Mutating a minibinder against arsenate reductase

The target is arsenate reductase from Pseudomonadota: MLPTLNGIKTCDTCRKAAKALEAAGRAHRVRDLRDDALKAEEAGAWLDQIGADRLVNRRSTTWRNLGEADRAVVEAAIAGTGDRAALAALLAREPTLIKRPVFTDEDGRVVALGFDPPAKAALGI

The starting binder has 77 residues: NKYLAFFEGYSKEEAREMLELMIEEAKGKLTDESAKKLMDIFNEKFDPNIDDEDRRELKSIFKGATADELRELIKEL

Backbone model:
């Protein structure tokens, strides 16, 4: 299985994850979401697999600077009452709202989120 | 009030611990070097997805803050 590291090139965790995979000899691809844009349907698929509470990074500057309407979209999705398509479109437009890195397999399925011990185990390192 | 907004995604206990670490680094007042060091500690301890924008925000909001000012912020948690 060849994982893709979906992240942002300025993200510390993404850089550390890439270095750790390289040091472990774990073949992988790197995708920068600002260079190779996340489509709304991809974001929707990630939401279906992970849920909004886990996928959305509410500790980011991007979150703190969101307008009221966009924050309401996120909050409603976490509460289970929201418009999934609206959140998917928002994440595609603002990829720095996404908890990083997101590791996907060759079929685009999420296999790990972040780079904590459970994520490392899922990646075989 | 907007200073406390930085900690919105953190629990009150986490925010207090983060402010206490900031106080330890404020040997006089917080600097760009202190902000860089603190963001590395926060990344290690609290698992945030830190990027350059997050670092700039910490610098912008808290640059020049003294330990006494940070202690006053803790009272507002």

Every structure, gain and loss described here is computed rather than measured.

With N to D at binder position 49, is binding to the target tightened or loosened?

Prediction: Loosened, by the look of it. The binder's loop residue N49 rests against target K99 and R100 and hydrogen bonds with R100. An acid might seem to suit these basic neighbours, yet this candidate finds no reliable pose. The starting design remains the current lead.

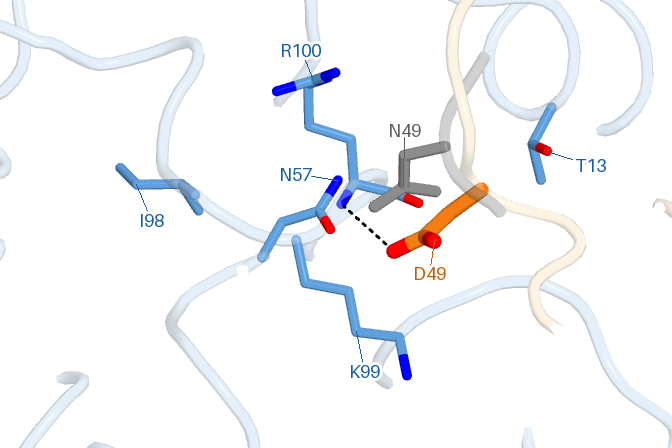
N to D at position 49 near target T13, N57, I98, K99 and R100, with the old side chain gray, the new one orange and target residues blue. Throughout, dashed lines are the polar contacts of just the one model drawn; the text goes by what most predictions agree on, which may be fewer bonds.

Would you expect E to D at position 14 to help this binder engage the target?

Prediction: No, it should greatly hinder engagement. E14, in the binder's second helix, forms a salt bridge with target R59. The candidate cannot be placed with confidence, perhaps because aspartate, one carbon shorter, falls short of the arginine.

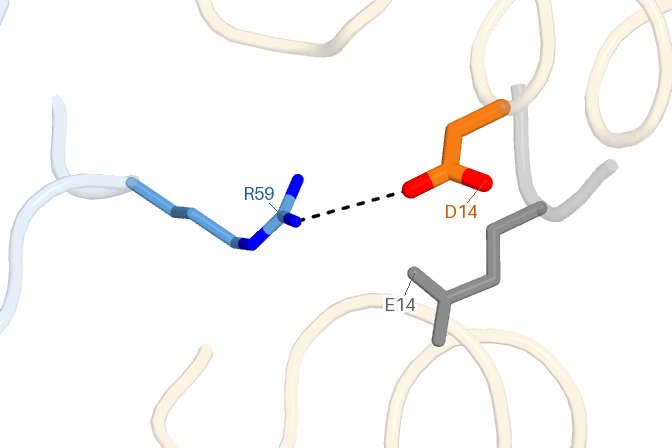
E to D at position 14, with target R59.

Would you expect Y to E at position 10 to loosen the binder's hold?

Prediction: Yes, it loosens sharply. The binder's loop residue Y10 lies against target R59, and with glutamate no convincing complex emerges. Arginine can stack on an aromatic ring, a surface that an opposite charge apparently cannot replace.

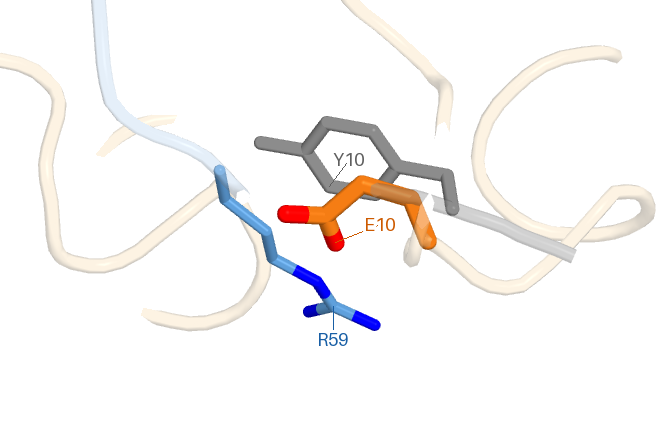
Y to E at position 10, overlaid on the earlier pose beside target R59.

Does E to D at position 57 reduce the binder's affinity?

Prediction: No, affinity seems to increase. In the binder's fourth helix, both acids touch and hydrogen bond to target T61 and form a salt bridge with target R64. These unchanged contacts do not explain the gain, though a shorter side chain may cost less to hold still. This candidate becomes the current lead.

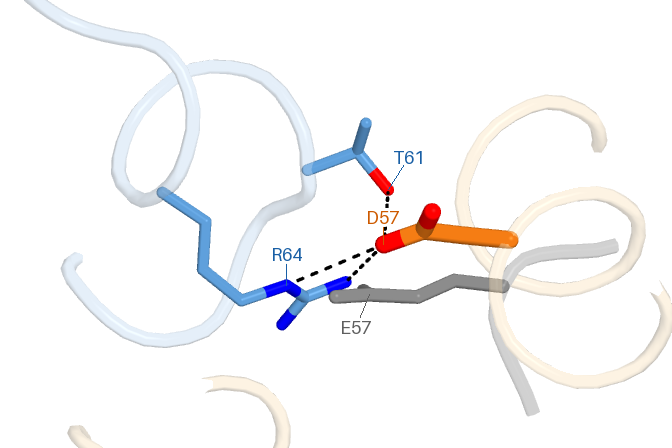
E to D at position 57, with target T61 and R64.

If Y to K at position 3 goes into the binder, is the complex more or less stable?

Prediction: More stable. Neither residue, in the binder's first helix, keeps a lasting contact with the target. Elsewhere, binder P48 now rests on target T13, so the benefit may be indirect. The current lead now carries K3 and D57.

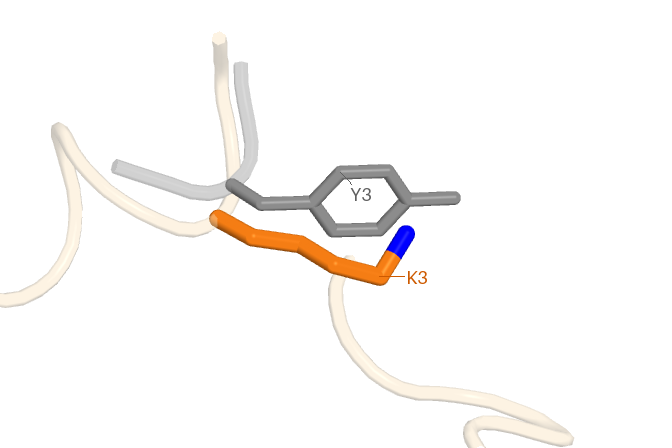
Y to K at position 3, with no target residue close enough to draw.

How does a candidate with E to L at position 53 bind compared with the current lead?

Prediction: Far more weakly. From the fourth helix, binder E53 pairs with target R34, hydrogen bonds to target T62, and meets target T61 through packing and a backbone hydrogen bond. Leucine leaves the pose uncertain, plausibly because its side chain offers neither charge nor hydrogen bonds.

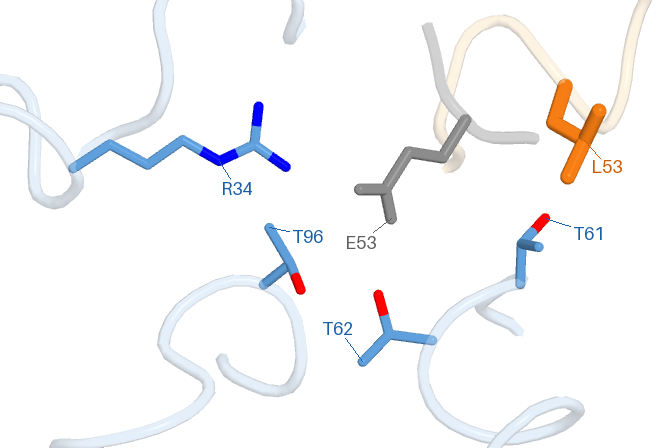
E to L at position 53, with target R34, T61, T62 and T96.

With D to R at position 47, is binding tightened or loosened?

Prediction: Greatly loosened, it seems. The binder's loop residue D47 sits against target R59, whereas the candidate has no dependable binding arrangement. A long, positive side chain may crowd or repel that target arginine.

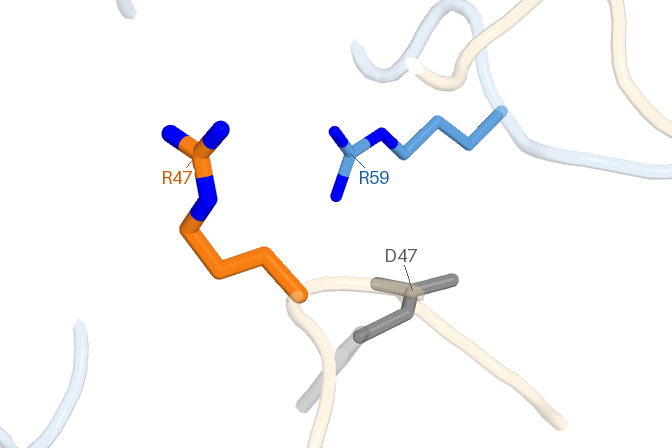
D to R at position 47, overlaid on the earlier pose beside target R59.

Would you expect D to N at position 52 to help the binder engage?

Prediction: No, it should hinder engagement severely. Binder D52, in the fourth helix, hydrogen bonds to target T10 through backbone and side chain and forms a salt bridge with target R34. Asparagine keeps only the packing against T10. Despite new contacts elsewhere, the negative charge appears hard to spare.

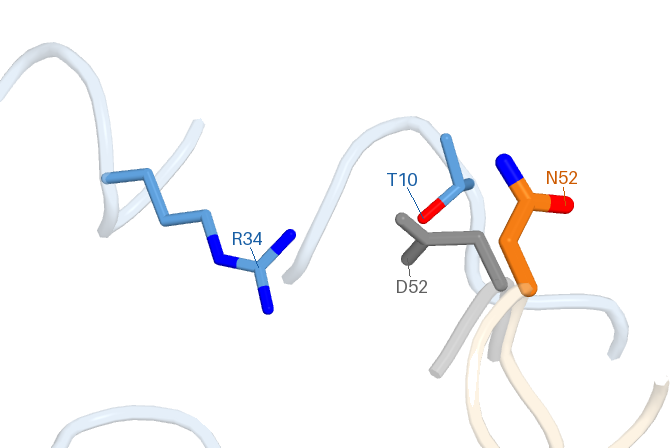
D to N at position 52, with target T10 and R34.

Would you expect F to H at position 6 to loosen the hold on the target?

Prediction: Yes, it loosens. F6, in the binder's first helix, lies against target R64 and hydrogen bonds to it through the backbone. Histidine keeps the bond but loses the packing, and contacts shift elsewhere. Its smaller, more polar ring probably covers the arginine less well.

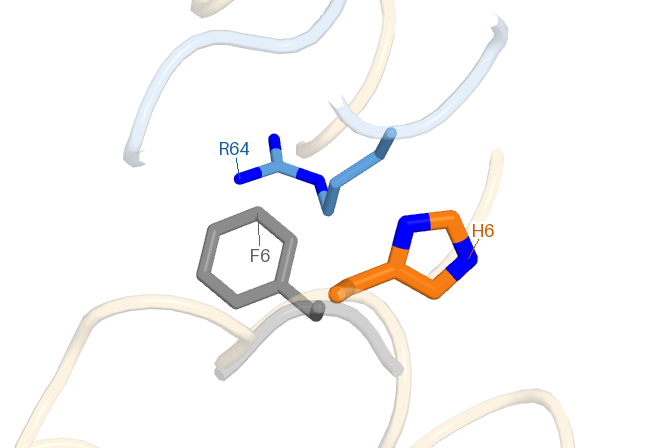
F to H at position 6, with target R64.

Does N to D at position 49, now alongside K3 and D57, reduce affinity?

Prediction: Yes, affinity seems to fall steeply. Binder D49 keeps the packing against target K99 and R100 and the bonds involving backbone, but loses asparagine's side-chain hydrogen bond to R100. Binder P48 also leaves target T13, and binder D52 loses its backbone bond to target T10. Both attempts suggest that this loop prefers an amide, which can donate hydrogen bonds as well as accept them.

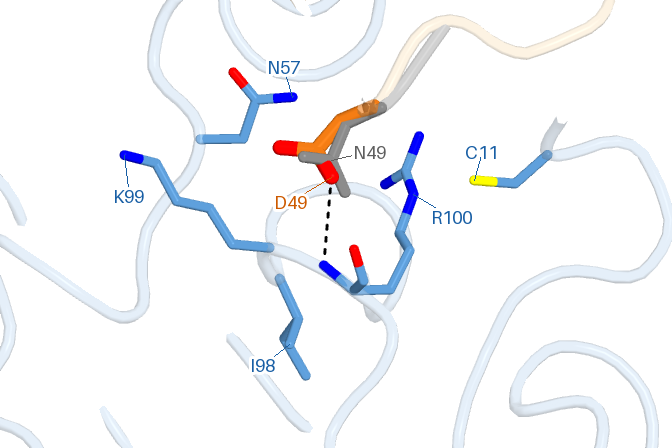
N to D at position 49, with target C11, N57, I98, K99 and R100.

If E to G at position 44 goes in, is the complex more or less stable?

Prediction: Much less stable. Binder E44 pairs with target K16 in the starting design but has no persistent target contact in the current lead. The candidate's pose is unresolved, possibly because flexible glycine destabilizes the third helix, where it sits.

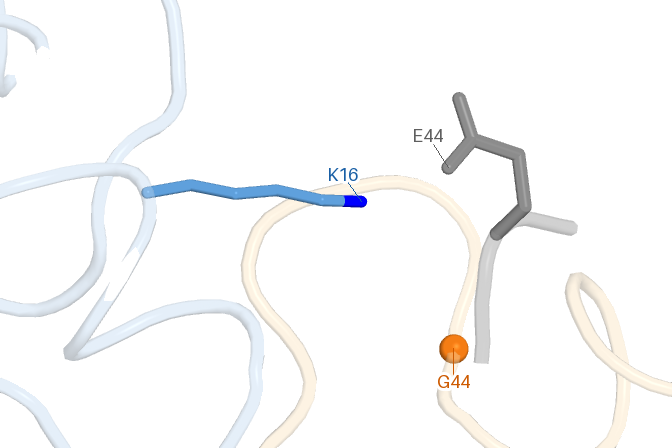
E to G at position 44, overlaid on the earlier pose beside target K16.

How does a candidate with D to L at position 57 compare with the current lead?

Prediction: It binds far more weakly. Leucine touches target T61 and R64 but gives up aspartate's hydrogen bond to the first and salt bridge to the second. Both acids make those interactions, and hydrophobic contact seems a poor substitute.

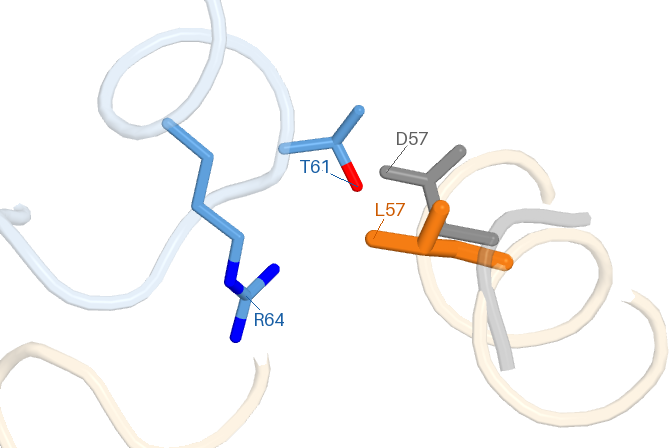
D to L at position 57, with target T61 and R64.

With F to D at position 6, is binding tightened or loosened?

Prediction: Loosened a great deal. The ring that covers target R64 is gone, and no trustworthy pose remains. Together with the histidine result, this suggests that a broad, nonpolar surface matters more here than opposite charge.

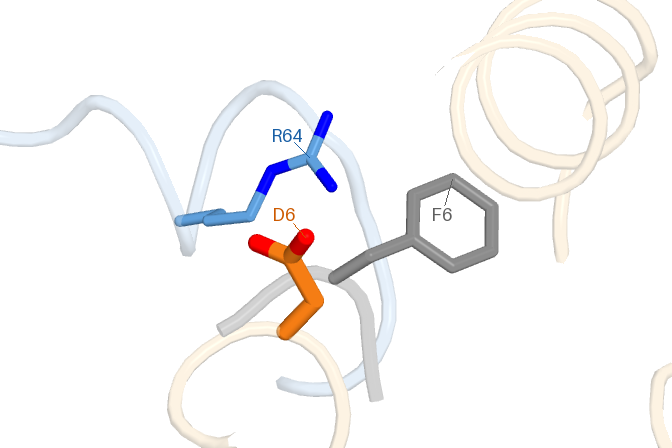
F to D at position 6, with target R64.

Would you expect E to R at position 53 to help engagement?

Prediction: No, it should hinder it badly. Arginine retains contacts with target T61 and T62 and reaches target T96, but puts a positive charge beside target R34 in place of a salt bridge. Binder D51 also loses its pairing with R34. As with leucine, losing the acid is probably costly.

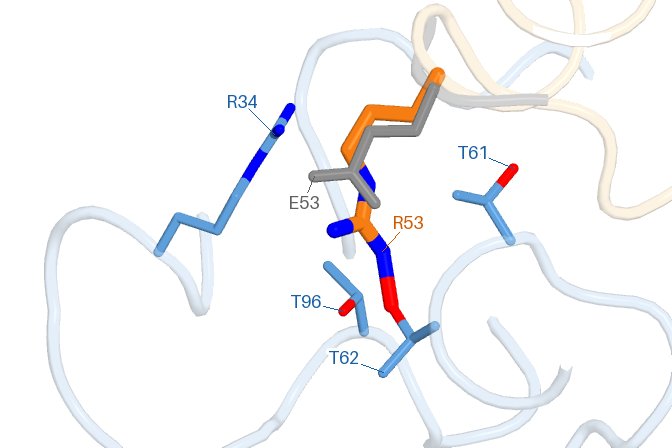
E to R at position 53, with target R34, T61, T62 and T96.

Would you expect R to K at position 55 to loosen the binder's hold?

Prediction: Yes, drastically. Lysine preserves this fourth-helix position's salt bridge with target D12 but sits near the positive target R15. Binder D52 also loses its hydrogen bonds to target T10 and its bridge to target R34. Repulsion and the disturbed neighbour may both contribute.

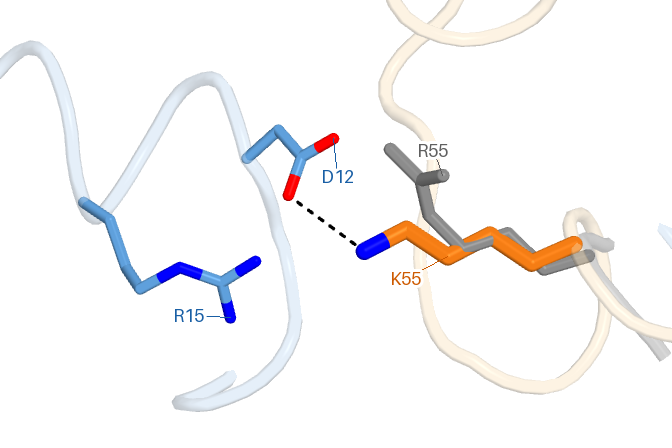
R to K at position 55, with target D12 and R15.

Does D to F at position 54 reduce affinity?

Prediction: Yes, affinity seems to decrease. Binder D54, in the fourth helix, hydrogen bonds to the backbone and side chain of target T61, which phenylalanine merely grazes. Among other shifts, binder N43 gains bonds to target T13 and K16, apparently too little to compensate.

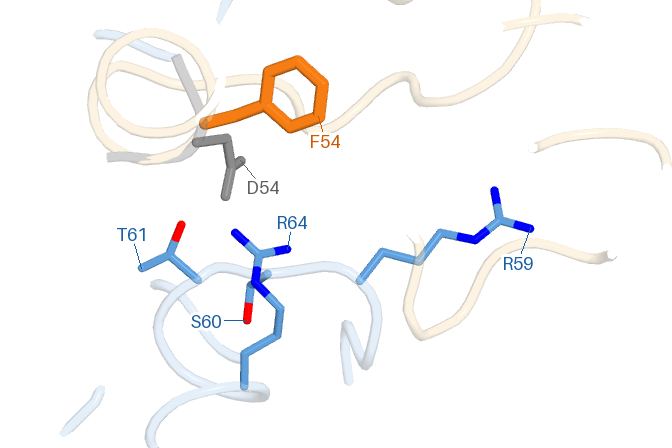
D to F at position 54, with target R59, S60, T61 and R64.

If D to N at position 47 goes in, is the complex more or less stable?

Prediction: More stable. Aspartate rests against target R59 while asparagine only brushes it, so the contacts leave the gain unexplained. Given the arginine result, a small, neutral side chain may suit this loop. N47 joins K3 and D57 in the current lead.

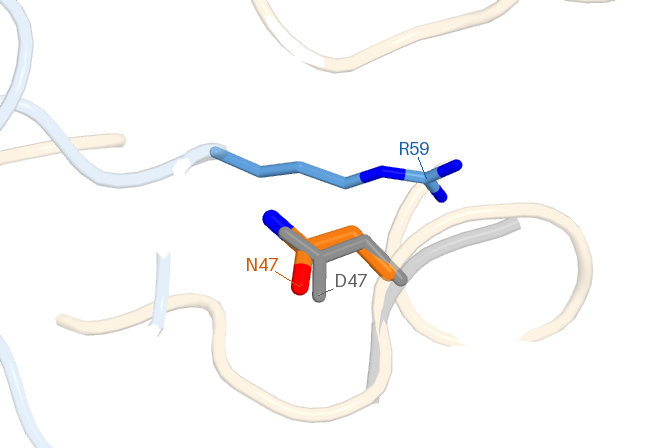
D to N at position 47, with target R59.

How does a candidate with L to I at position 21 bind compared with the current lead?

Prediction: Much more weakly. Neither residue in the second helix steadily touches the target, and a new salt bridge from binder D54 to target R64 does not explain the loss. Isoleucine branches close to the backbone and may disturb the binder's own fold.

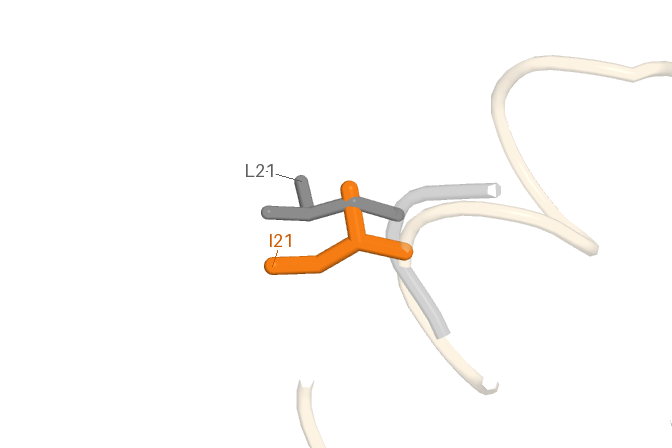
L to I at position 21, with no target residue close enough to draw.

With Y to D at position 10, is binding tightened or loosened?

Prediction: Sharply loosened, by the look of it. Without tyrosine against target R59, the binder has no well-defined placement. Aspartate fares like glutamate, again suggesting that charge cannot stand in for the ring.

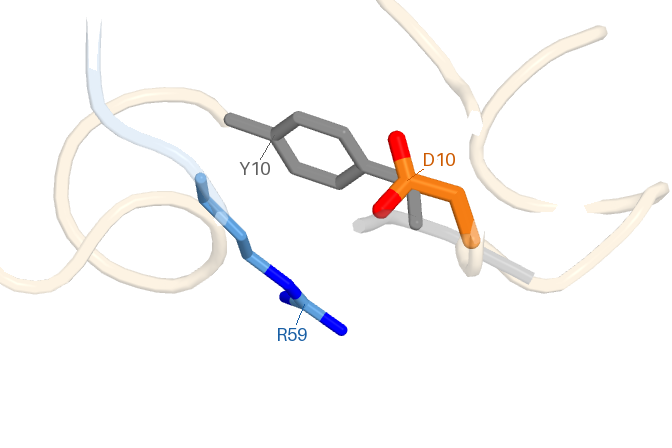
Y to D at position 10, overlaid on the earlier pose beside target R59.

The best design carries Y to K at position 3, D to N at position 47 and E to D at position 57. Its interface is confidently modelled, and it is predicted to bind far better than the starting design.

Its sequence is: NKKLAFFEGYSKEEAREMLELMIEEAKGKLTDESAKKLMDIFNEKFNPNIDDEDRRDLKSIFKGATADELRELIKEL

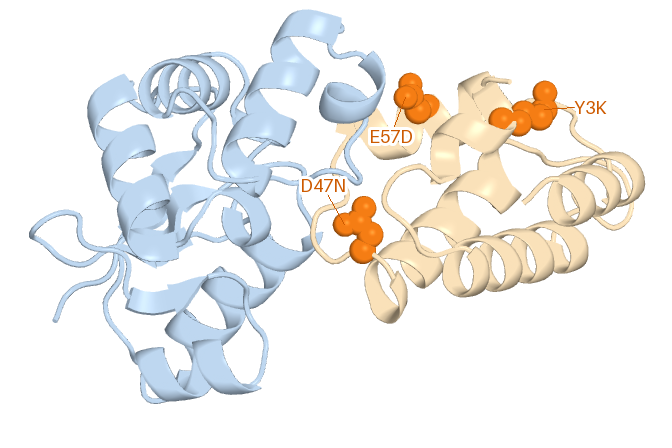
The final complex, with the target pale blue, the binder pale orange and the mutated side chains as orange spheres.

What, then, does this target want from a binder? The predictions favor an acidic fourth helix: binder D52 and E53 pairing with target R34, binder D54 bonding to target T61, and the short binder D57 meeting target T61 and R64. Beside them, binder R55 is preferred to lysine opposite target D12, and the amide of binder N49 suits target K99 and R100.

They also favor aromatic rings against the target's arginines, binder F6 on R64 and binder Y10 on R59, with the longer acid at binder position 14 reaching R59. Binder K3 and N47 help for less obvious reasons. They argue against trading those rings for acids, replacing the fourth helix's interface acids with neutral side chains, or putting arginine at 47 or 53. Glycine at 44 and isoleucine at 21 are also disfavored, a reminder that positions with no steady target contact can still matter.